# A nanobody against a putative pre-16S rRNA nuclease

How do you cover a patch of hydrophobic side chains while also satisfying the charges and exposed backbone around it? That is the problem posed by this site, where a helix, a loop and a strand meet on a putative pre-16S rRNA nuclease from an unclassified Acidobacteriota bacterium. The sequence may be just one domain of the protein.

Target: MSRILAVDWGERRIGLAVSDETRTLARPLPTLHVKGVREGQAGVAAQVVAQGAVRVVLGRPLHMDGRSSALEEKVTAFAAALARRLPSVDLVFWDERLTSVEAASMLRERGERVGRNKGRLDQVAAALLLQSYLDAGCP

Starting nanobody: QVQLVESGGGLVQAEGSLRLSCLVSGDMSKVIIMGWYRQAPGKQREFVARILRDGEAYYADSVRGRFTISKDNSKKTLYLQMGSLQPEDTAVYYCRLLRSNNYWGQGTQVTVSS

Predicted starting complex, target first:
């Protein structure tokens, strides 16, 4: 099987995680710190190629009640741009409503300070997003 | 809200052909990708074909040269023309549309007998 890369998109920080080739376990990748949209698109595309991923899972930043967030339009625009850069790579949206909360909770349980570890939070959130997608059977 | 309804599946002999249709109800503006996926019994759902907004099409290696994806925006319909069908193509075929969300159809069964 082939690897899947998850993207927890943000305007200045982009969380990343990648699966193994059996699509069983997600592991985080270093967070991308970007100055603008084009740098983010190029950086994610480079990681997709470097990891040999054939599918990208994008988090949907919905409100906890399921309503669209203010970021949804920006994530959709990012997805469209990524599809043009990587036309042979599959794109999927996946629900991320709880991943940042879960990531922060997991870091606190391990004694880590969330406010000073935003990169670690992004990494954990991206890994949780991907793991939930893998556990659901990669729909 | 977008809904997808597949049709055109059925039983066909090896080397035969089928044409699947996927009718889209609802707003198609800002569609990024439309595509077909399939799931054989006991296997994970796999990519078959996709078509981008500009009409560029991409295929899984296993179906390249045998299947053709197309769309008719005026009829809000996505097609999959399947030729040279083999028993390995037996699966439930799902239509998929990527916009602001994932939209999946309920699937149509294709069974290829030897």
């Amino acid at each position: 099987m082939s690897r899947i890369l998850a993207v927890d998109w943000g305007e200045r920080r982009i969380g990343l995680a990648v699966s193994d080739e059996t699509r069983t376990l997600a592991r985080p990748l270093p967070t991308l710190h970007v100055k603008g949209v084009r740098e983010g698109q190029a950086g994610v595309a480079a990681q997709v190629v470097a990891q040999g991923a054939v599918r990208v899972v994008l988090g949907r930043p919905l409100h906890m009640d399921g309503r669209s967030s203010a970021l949804e339009e920006k994530v959709t625009a990012f997805a469209a741009a990524l599809a043009r850069r990587l036309p042979s790579v599959d794109l999927v949206f996946w629900d991320e409503r709880l991943t940042s909360v879960e990531a922060a909770s997991m870091l606190r349980e391990r004694g880590e300070r969330v406010g000073r570890n935003k990169g670690r939070l992004d990494q954990v959130a991206a890994a949780l997003l991907l793991q939930s997608y893998l556990d659901a059977g990669c729909p | 809200q977008v809904q997808l309804v597949e049709s055109g599946g059925g039983l066909v002999q090896a080397e035969g052909s089928l044409r699947l249709s996927c009718l889209v109800s609802g707003d198609m503006s800002k569609v990024i990708i439309m595509g077909w996926y399939r799931q054989a019994p006991g296997k994970q759902r796999e990519f078959v074909a996709r078509i981008l907004r500009d009409g560029e099409a991409y295929y899984a290696d296993s179906v390249r040269g045998r299947f053709t994806i197309s769309k008719d925006n005026s009829k809000k319909t996505l097609y999959l023309q399947m030729g040279s069908l083999q028993p390995e193509d037996t699966a439930v075929y799902y239509c998929r549309l990527l916009r602001s969300n994932n939209y999946w159809g309920q699937g149509t069964q294709v069974t290829v007998s030897s």

All structures and binding effects here are computed, and none is measured. Numbering is sequential along each chain and follows no antibody scheme. Each mutant is compared with the template, meaning the best design so far.

## CDR2 and CDR3 at the target's loop and strand

R50F/L98V is predicted to be severely damaging, and no reliable binding mode emerges. In the template, binder R50 forms a salt bridge with target D90 and a hydrogen bond to the backbone of target S88, while binder L98 lies against target L91 and F93. Phenylalanine cannot make those polar contacts and valine has less reach, so either could be responsible.

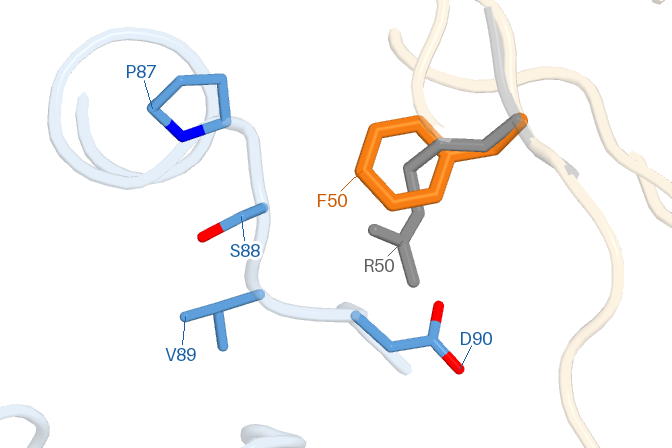
R50F overlaid on the template's pose near target P87, S88, V89 and D90, with the old side chain gray, the new one orange and target residues blue. The close-ups each come from a single predicted structure, whose polar contacts are dashed; the text counts only contacts that most of the models share.

E56T/R99K is predicted to be advantageous and becomes the template. The contacts do not explain why: binder position 56 has no stable target contact either way, and K99 only grazes target F93, where R99 grazed both T76 and F93.

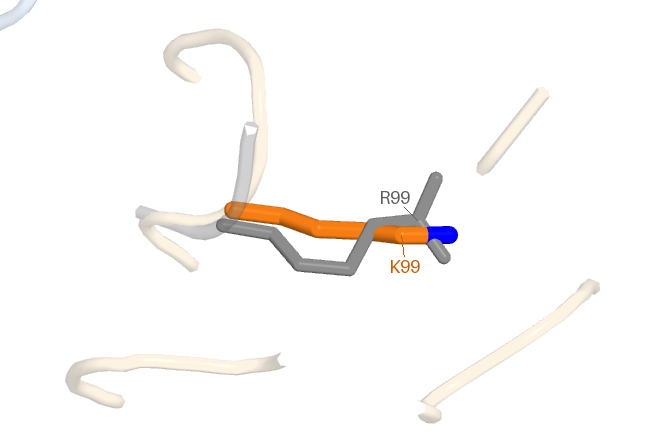
R99K, with no target residue near enough to draw.

For A57L/L98F, the prediction is damaging. Binder position 57 stays clear of the target. F98 adds target V92 to its contacts with L91 and F93, but binder I32 loses its packing on target F93. The larger ring may displace a neighbor here, though A57L could also contribute.

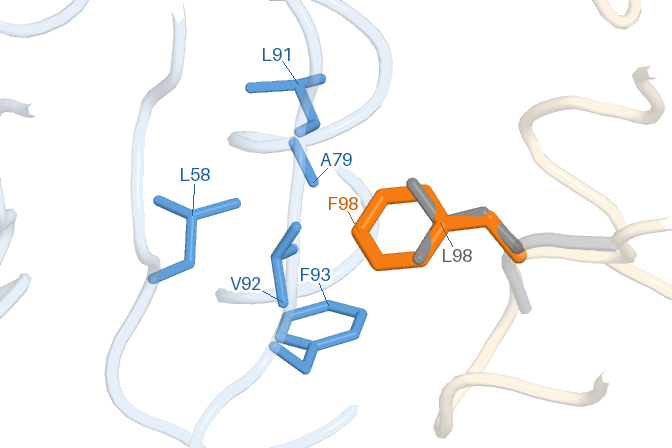
L98F among target L58, A79, L91, V92 and F93.

L98F/N101A is predicted to be heavily damaging, with no convincing complex. Alanine removes the amide that binder N101 rests against target R60. The result is worse than for the previous L98F mutant, which suggests that N101 matters, but the accompanying substitutions differ.

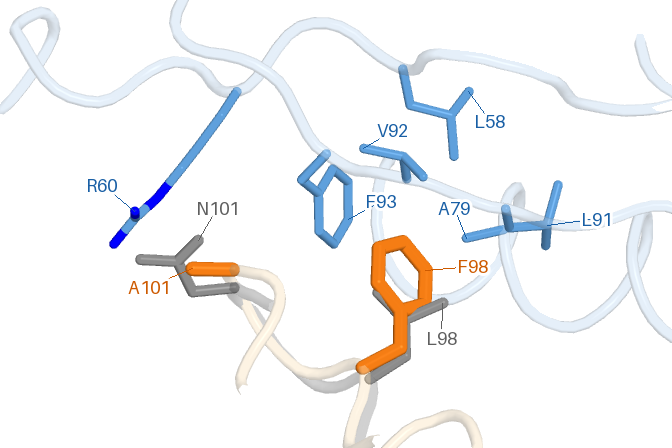
L98F/N101A near target R60, L91, V92 and F93.

K30G/N102S is predicted to be damaging. Binder K30, in CDR1, gives up a salt bridge with target E73, and glycine merely brushes target T76. Binder N102 loses its hydrogen bond to the backbone of target F93, with the shorter serine only skimming V92. Either polar loss could account for the decline.

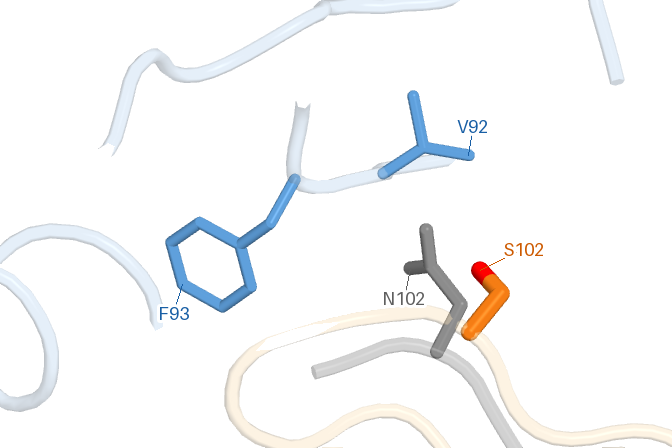
N102S beside target V92 and F93.

R96W/N101L is predicted to be very damaging and yields no dependable pose. Binder R96 normally pairs with target D90 and hydrogen-bonds to the backbone of target L91, a double role suited to arginine's charge and multiple donors. Tryptophan lacks the charge, while leucine replaces the polar N101 next to target R60.

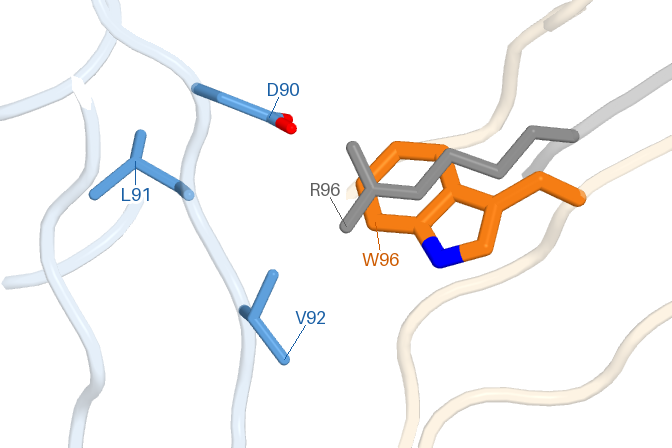
R96W near target D90, L91 and V92.

With L98I/K99V, the predicted effect is severely damaging, and the model cannot place the nanobody with confidence. Binder L98 packs against target L91 and F93, whereas K99 hardly reaches F93. Two adjacent beta-branched residues might distort CDR3 or spoil that fit.

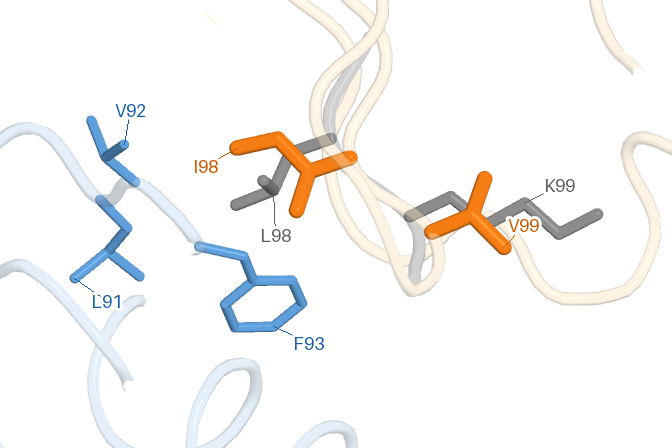
L98I/K99V near target L91, V92 and F93.

## CDR1 and CDR2 around the end of the helix

M34E/Y58Q is predicted to be tolerated, with essentially no change, so the template stays. Binder position 34 makes no lasting target contact. Y58 lay against target S88, whereas Q58 contacts target P87 and hydrogen-bonds to the A83 backbone.

Meanwhile, binder R50 trades its salt bridge with target D90 for backbone hydrogen bonds to A83 and L86. Binder Y37 gains packing on target D90, and binder N101 loses its packing on target R60. These changes appear to balance out.

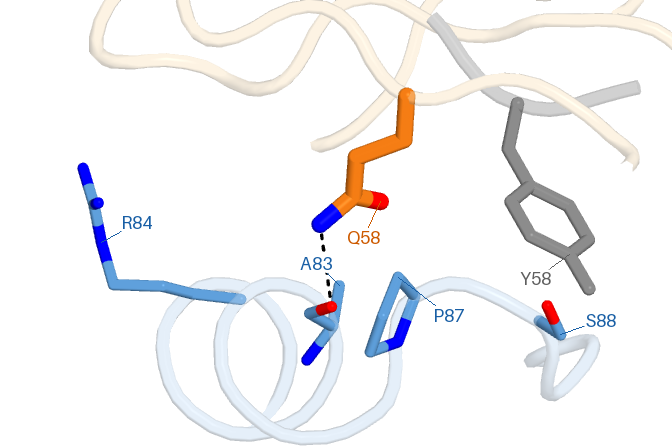
Y58Q near target A83, R84, P87 and S88.

R50T/Y58V is predicted to be strongly damaging, leaving no credible binding mode. Threonine lacks the length and charge with which binder R50 reaches target D90 and, in this template, the P87 backbone. Valine also removes the ring lying against target S88. Since position 58 has already accepted glutamine, the arginine is the likelier loss.

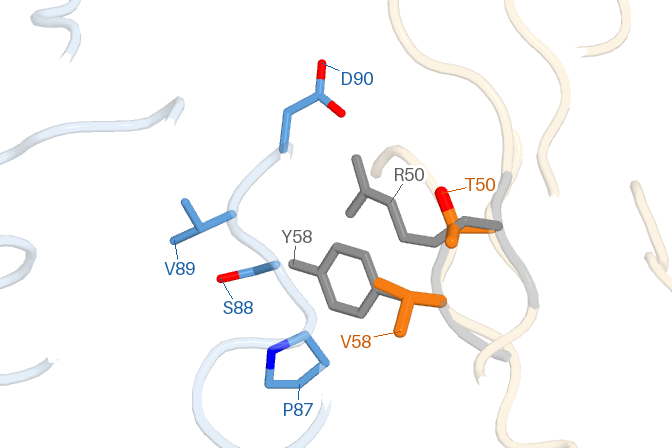
R50T/Y58V overlaid on the template's pose near target P87, S88, V89 and D90.

I33F/Y58H is predicted to be highly advantageous and becomes the new template. Binder I33 touched target A83, and the larger F33 spans both A83 and L91, plausibly filling hydrophobic space between helix and strand. Binder H58 lies against target P87 instead of S88.

Binder R50 again leaves target D90, now packing on target A83 and hydrogen-bonding to its backbone, while binder Y37 packs on D90. Binder L52 and N101 lose packing on target A83 and R60, respectively. A similar R50 shift brought no gain in M34E/Y58Q, so the new ring contacts are an appealing explanation, though neither substitution is tested alone.

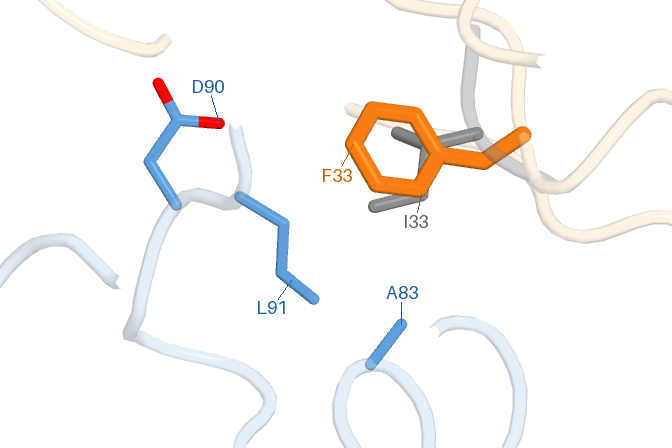
I33F near target A83, D90 and L91.

## CDR1 and CDR3 along the helix and strand

K99V/N102L is predicted to be badly damaging. Binder V99 only grazes target R60 and F93. Leucine cannot reproduce the hydrogen bond from binder N102 to the target F93 backbone, and rests on target P139 instead.

The nanobody seems to shift: its F47 picks up target S88 and D90, and its D61 hydrogen-bonds to S88. On the helix, binder K30 loses target E73 and binder I32 loses target A79. The new contacts apparently do not compensate.

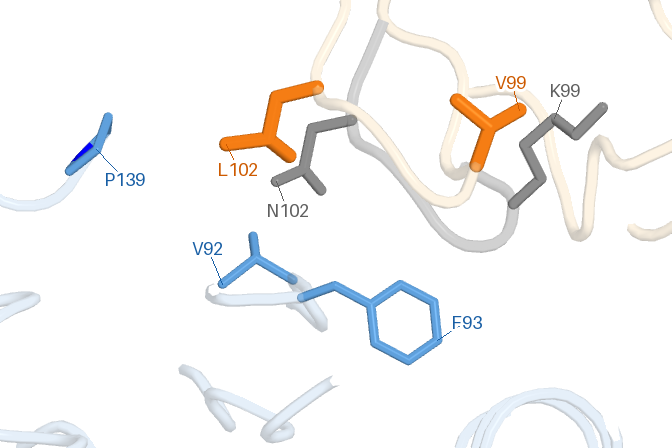
K99V/N102L near target V92, F93 and P139.

I32W/R96Y is predicted to be severely damaging, and no trustworthy complex forms. Binder I32 nestles among target T76, A79, A80 and F93, where tryptophan may be too bulky. Tyrosine also removes the charge that binder R96 offers target D90.

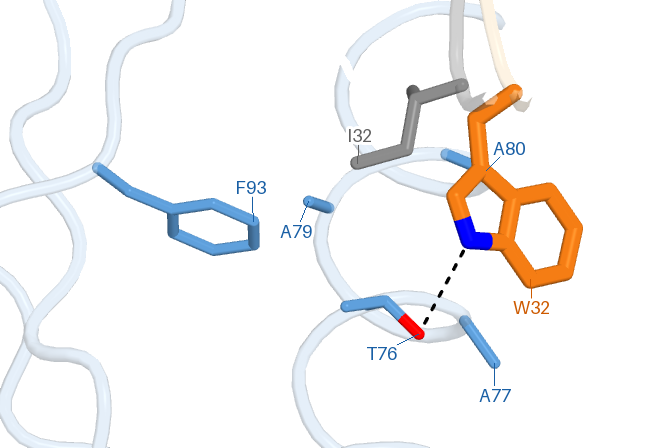
I32W near target T76, A77, A79, A80 and F93.

For F33H/N101D, the prediction is strongly damaging. Binder D101 turns a glancing contact with target R60 into a salt bridge, binder N102 gains packing on target F93, and binder R50 regains its salt bridge with target D90. However, the smaller, more polar H33 loses target L91 and scarcely touches A83, while R50 loses its contacts with A83 and L86. The hydrophobic fit at position 33 may be worth more than the added ion pairs.

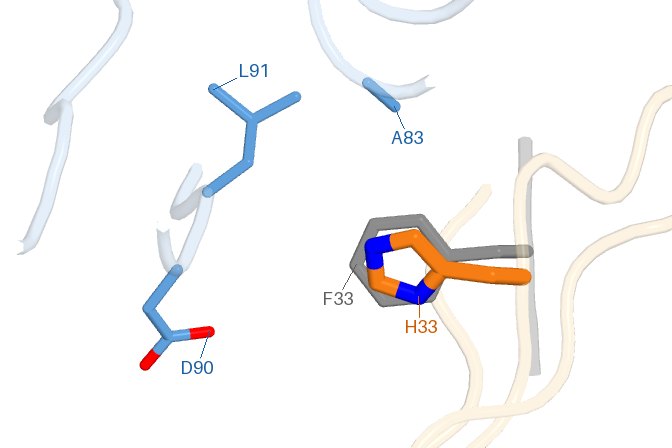
F33H near target A83, D90 and L91.

K30S/R96L is predicted to be very damaging, with no reliable docking arrangement. It removes the binder's charged partners for target E73 and D90, along with R96's hydrogen bond to the target L91 backbone. The earlier K30G mutant still docked, which points toward R96 as the greater loss.

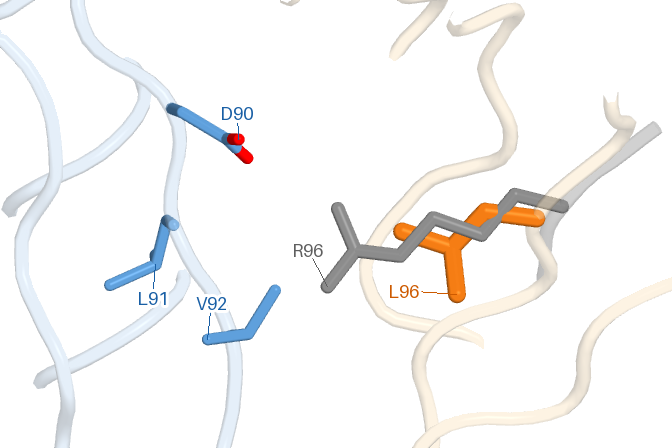
R96L near target D90, L91 and V92.

L98F/S100D is predicted to be tolerated, about level with the template, and is not kept. Binder F98 again adds target V92, this time without costing I32 its contact with target F93. Binder D100 retains the backbone hydrogen bond to target R60 but brings a negative charge near target E72. Extra packing and repulsion may cancel, or both may be minor.

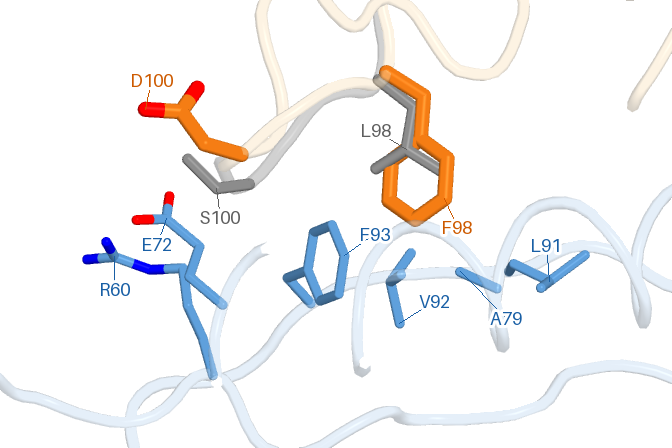
L98F/S100D near target R60, E72, L91, V92 and F93.

## What this target wants

The best design carries I33F/E56T/Y58H/R99K. It is predicted to be a large improvement on the start, with moderate confidence in its modelled interface.

Final nanobody: QVQLVESGGGLVQAEGSLRLSCLVSGDMSKVIFMGWYRQAPGKQREFVARILRDGTAHYADSVRGRFTISKDNSKKTLYLQMGSLQPEDTAVYYCRLLKSNNYWGQGTQVTVSS

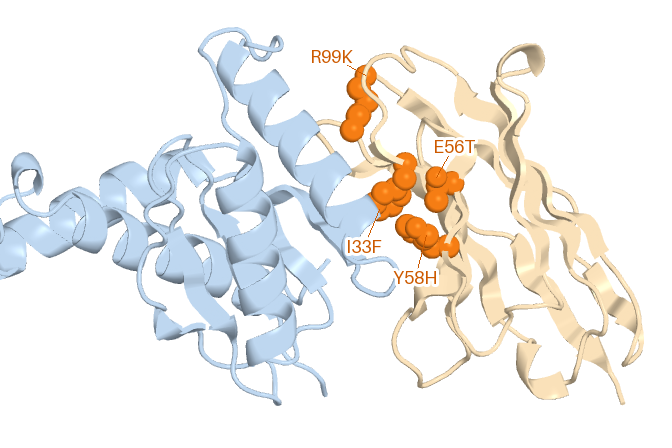
The final complex, with the target pale blue, the binder pale orange and side chains that differ from the start shown as orange spheres.

The predictions favor a hydrophobic center: binder I32 against the target helix, F33 across target A83 and L91, and L98 against target L91 and F93. Binder H58 covers target P87 at the edge.

Around that center, they favor polar side chains with enough reach. Binder R96 engages target D90 and the L91 backbone, with binder Y37 also hydrogen-bonding to D90. Binder R50 donates hydrogen bonds to the backbone of target A83, L86 and V89. Binder N102 meets the target F93 backbone, and the backbone of binder S100 meets target R60. Binder K30 and D54 pair with target E73 and R84, respectively.

Because substitutions come in pairs, individual preferences remain inferences. Still, the predictions argue most strongly against replacing binder R50 or R96 with uncharged residues, since every such mutant loses a dependable pose. They also discourage a bulky residue at binder position 32, a polar ring at 33, beta-branching at 98 or 99, and giving up K30, N101 or N102.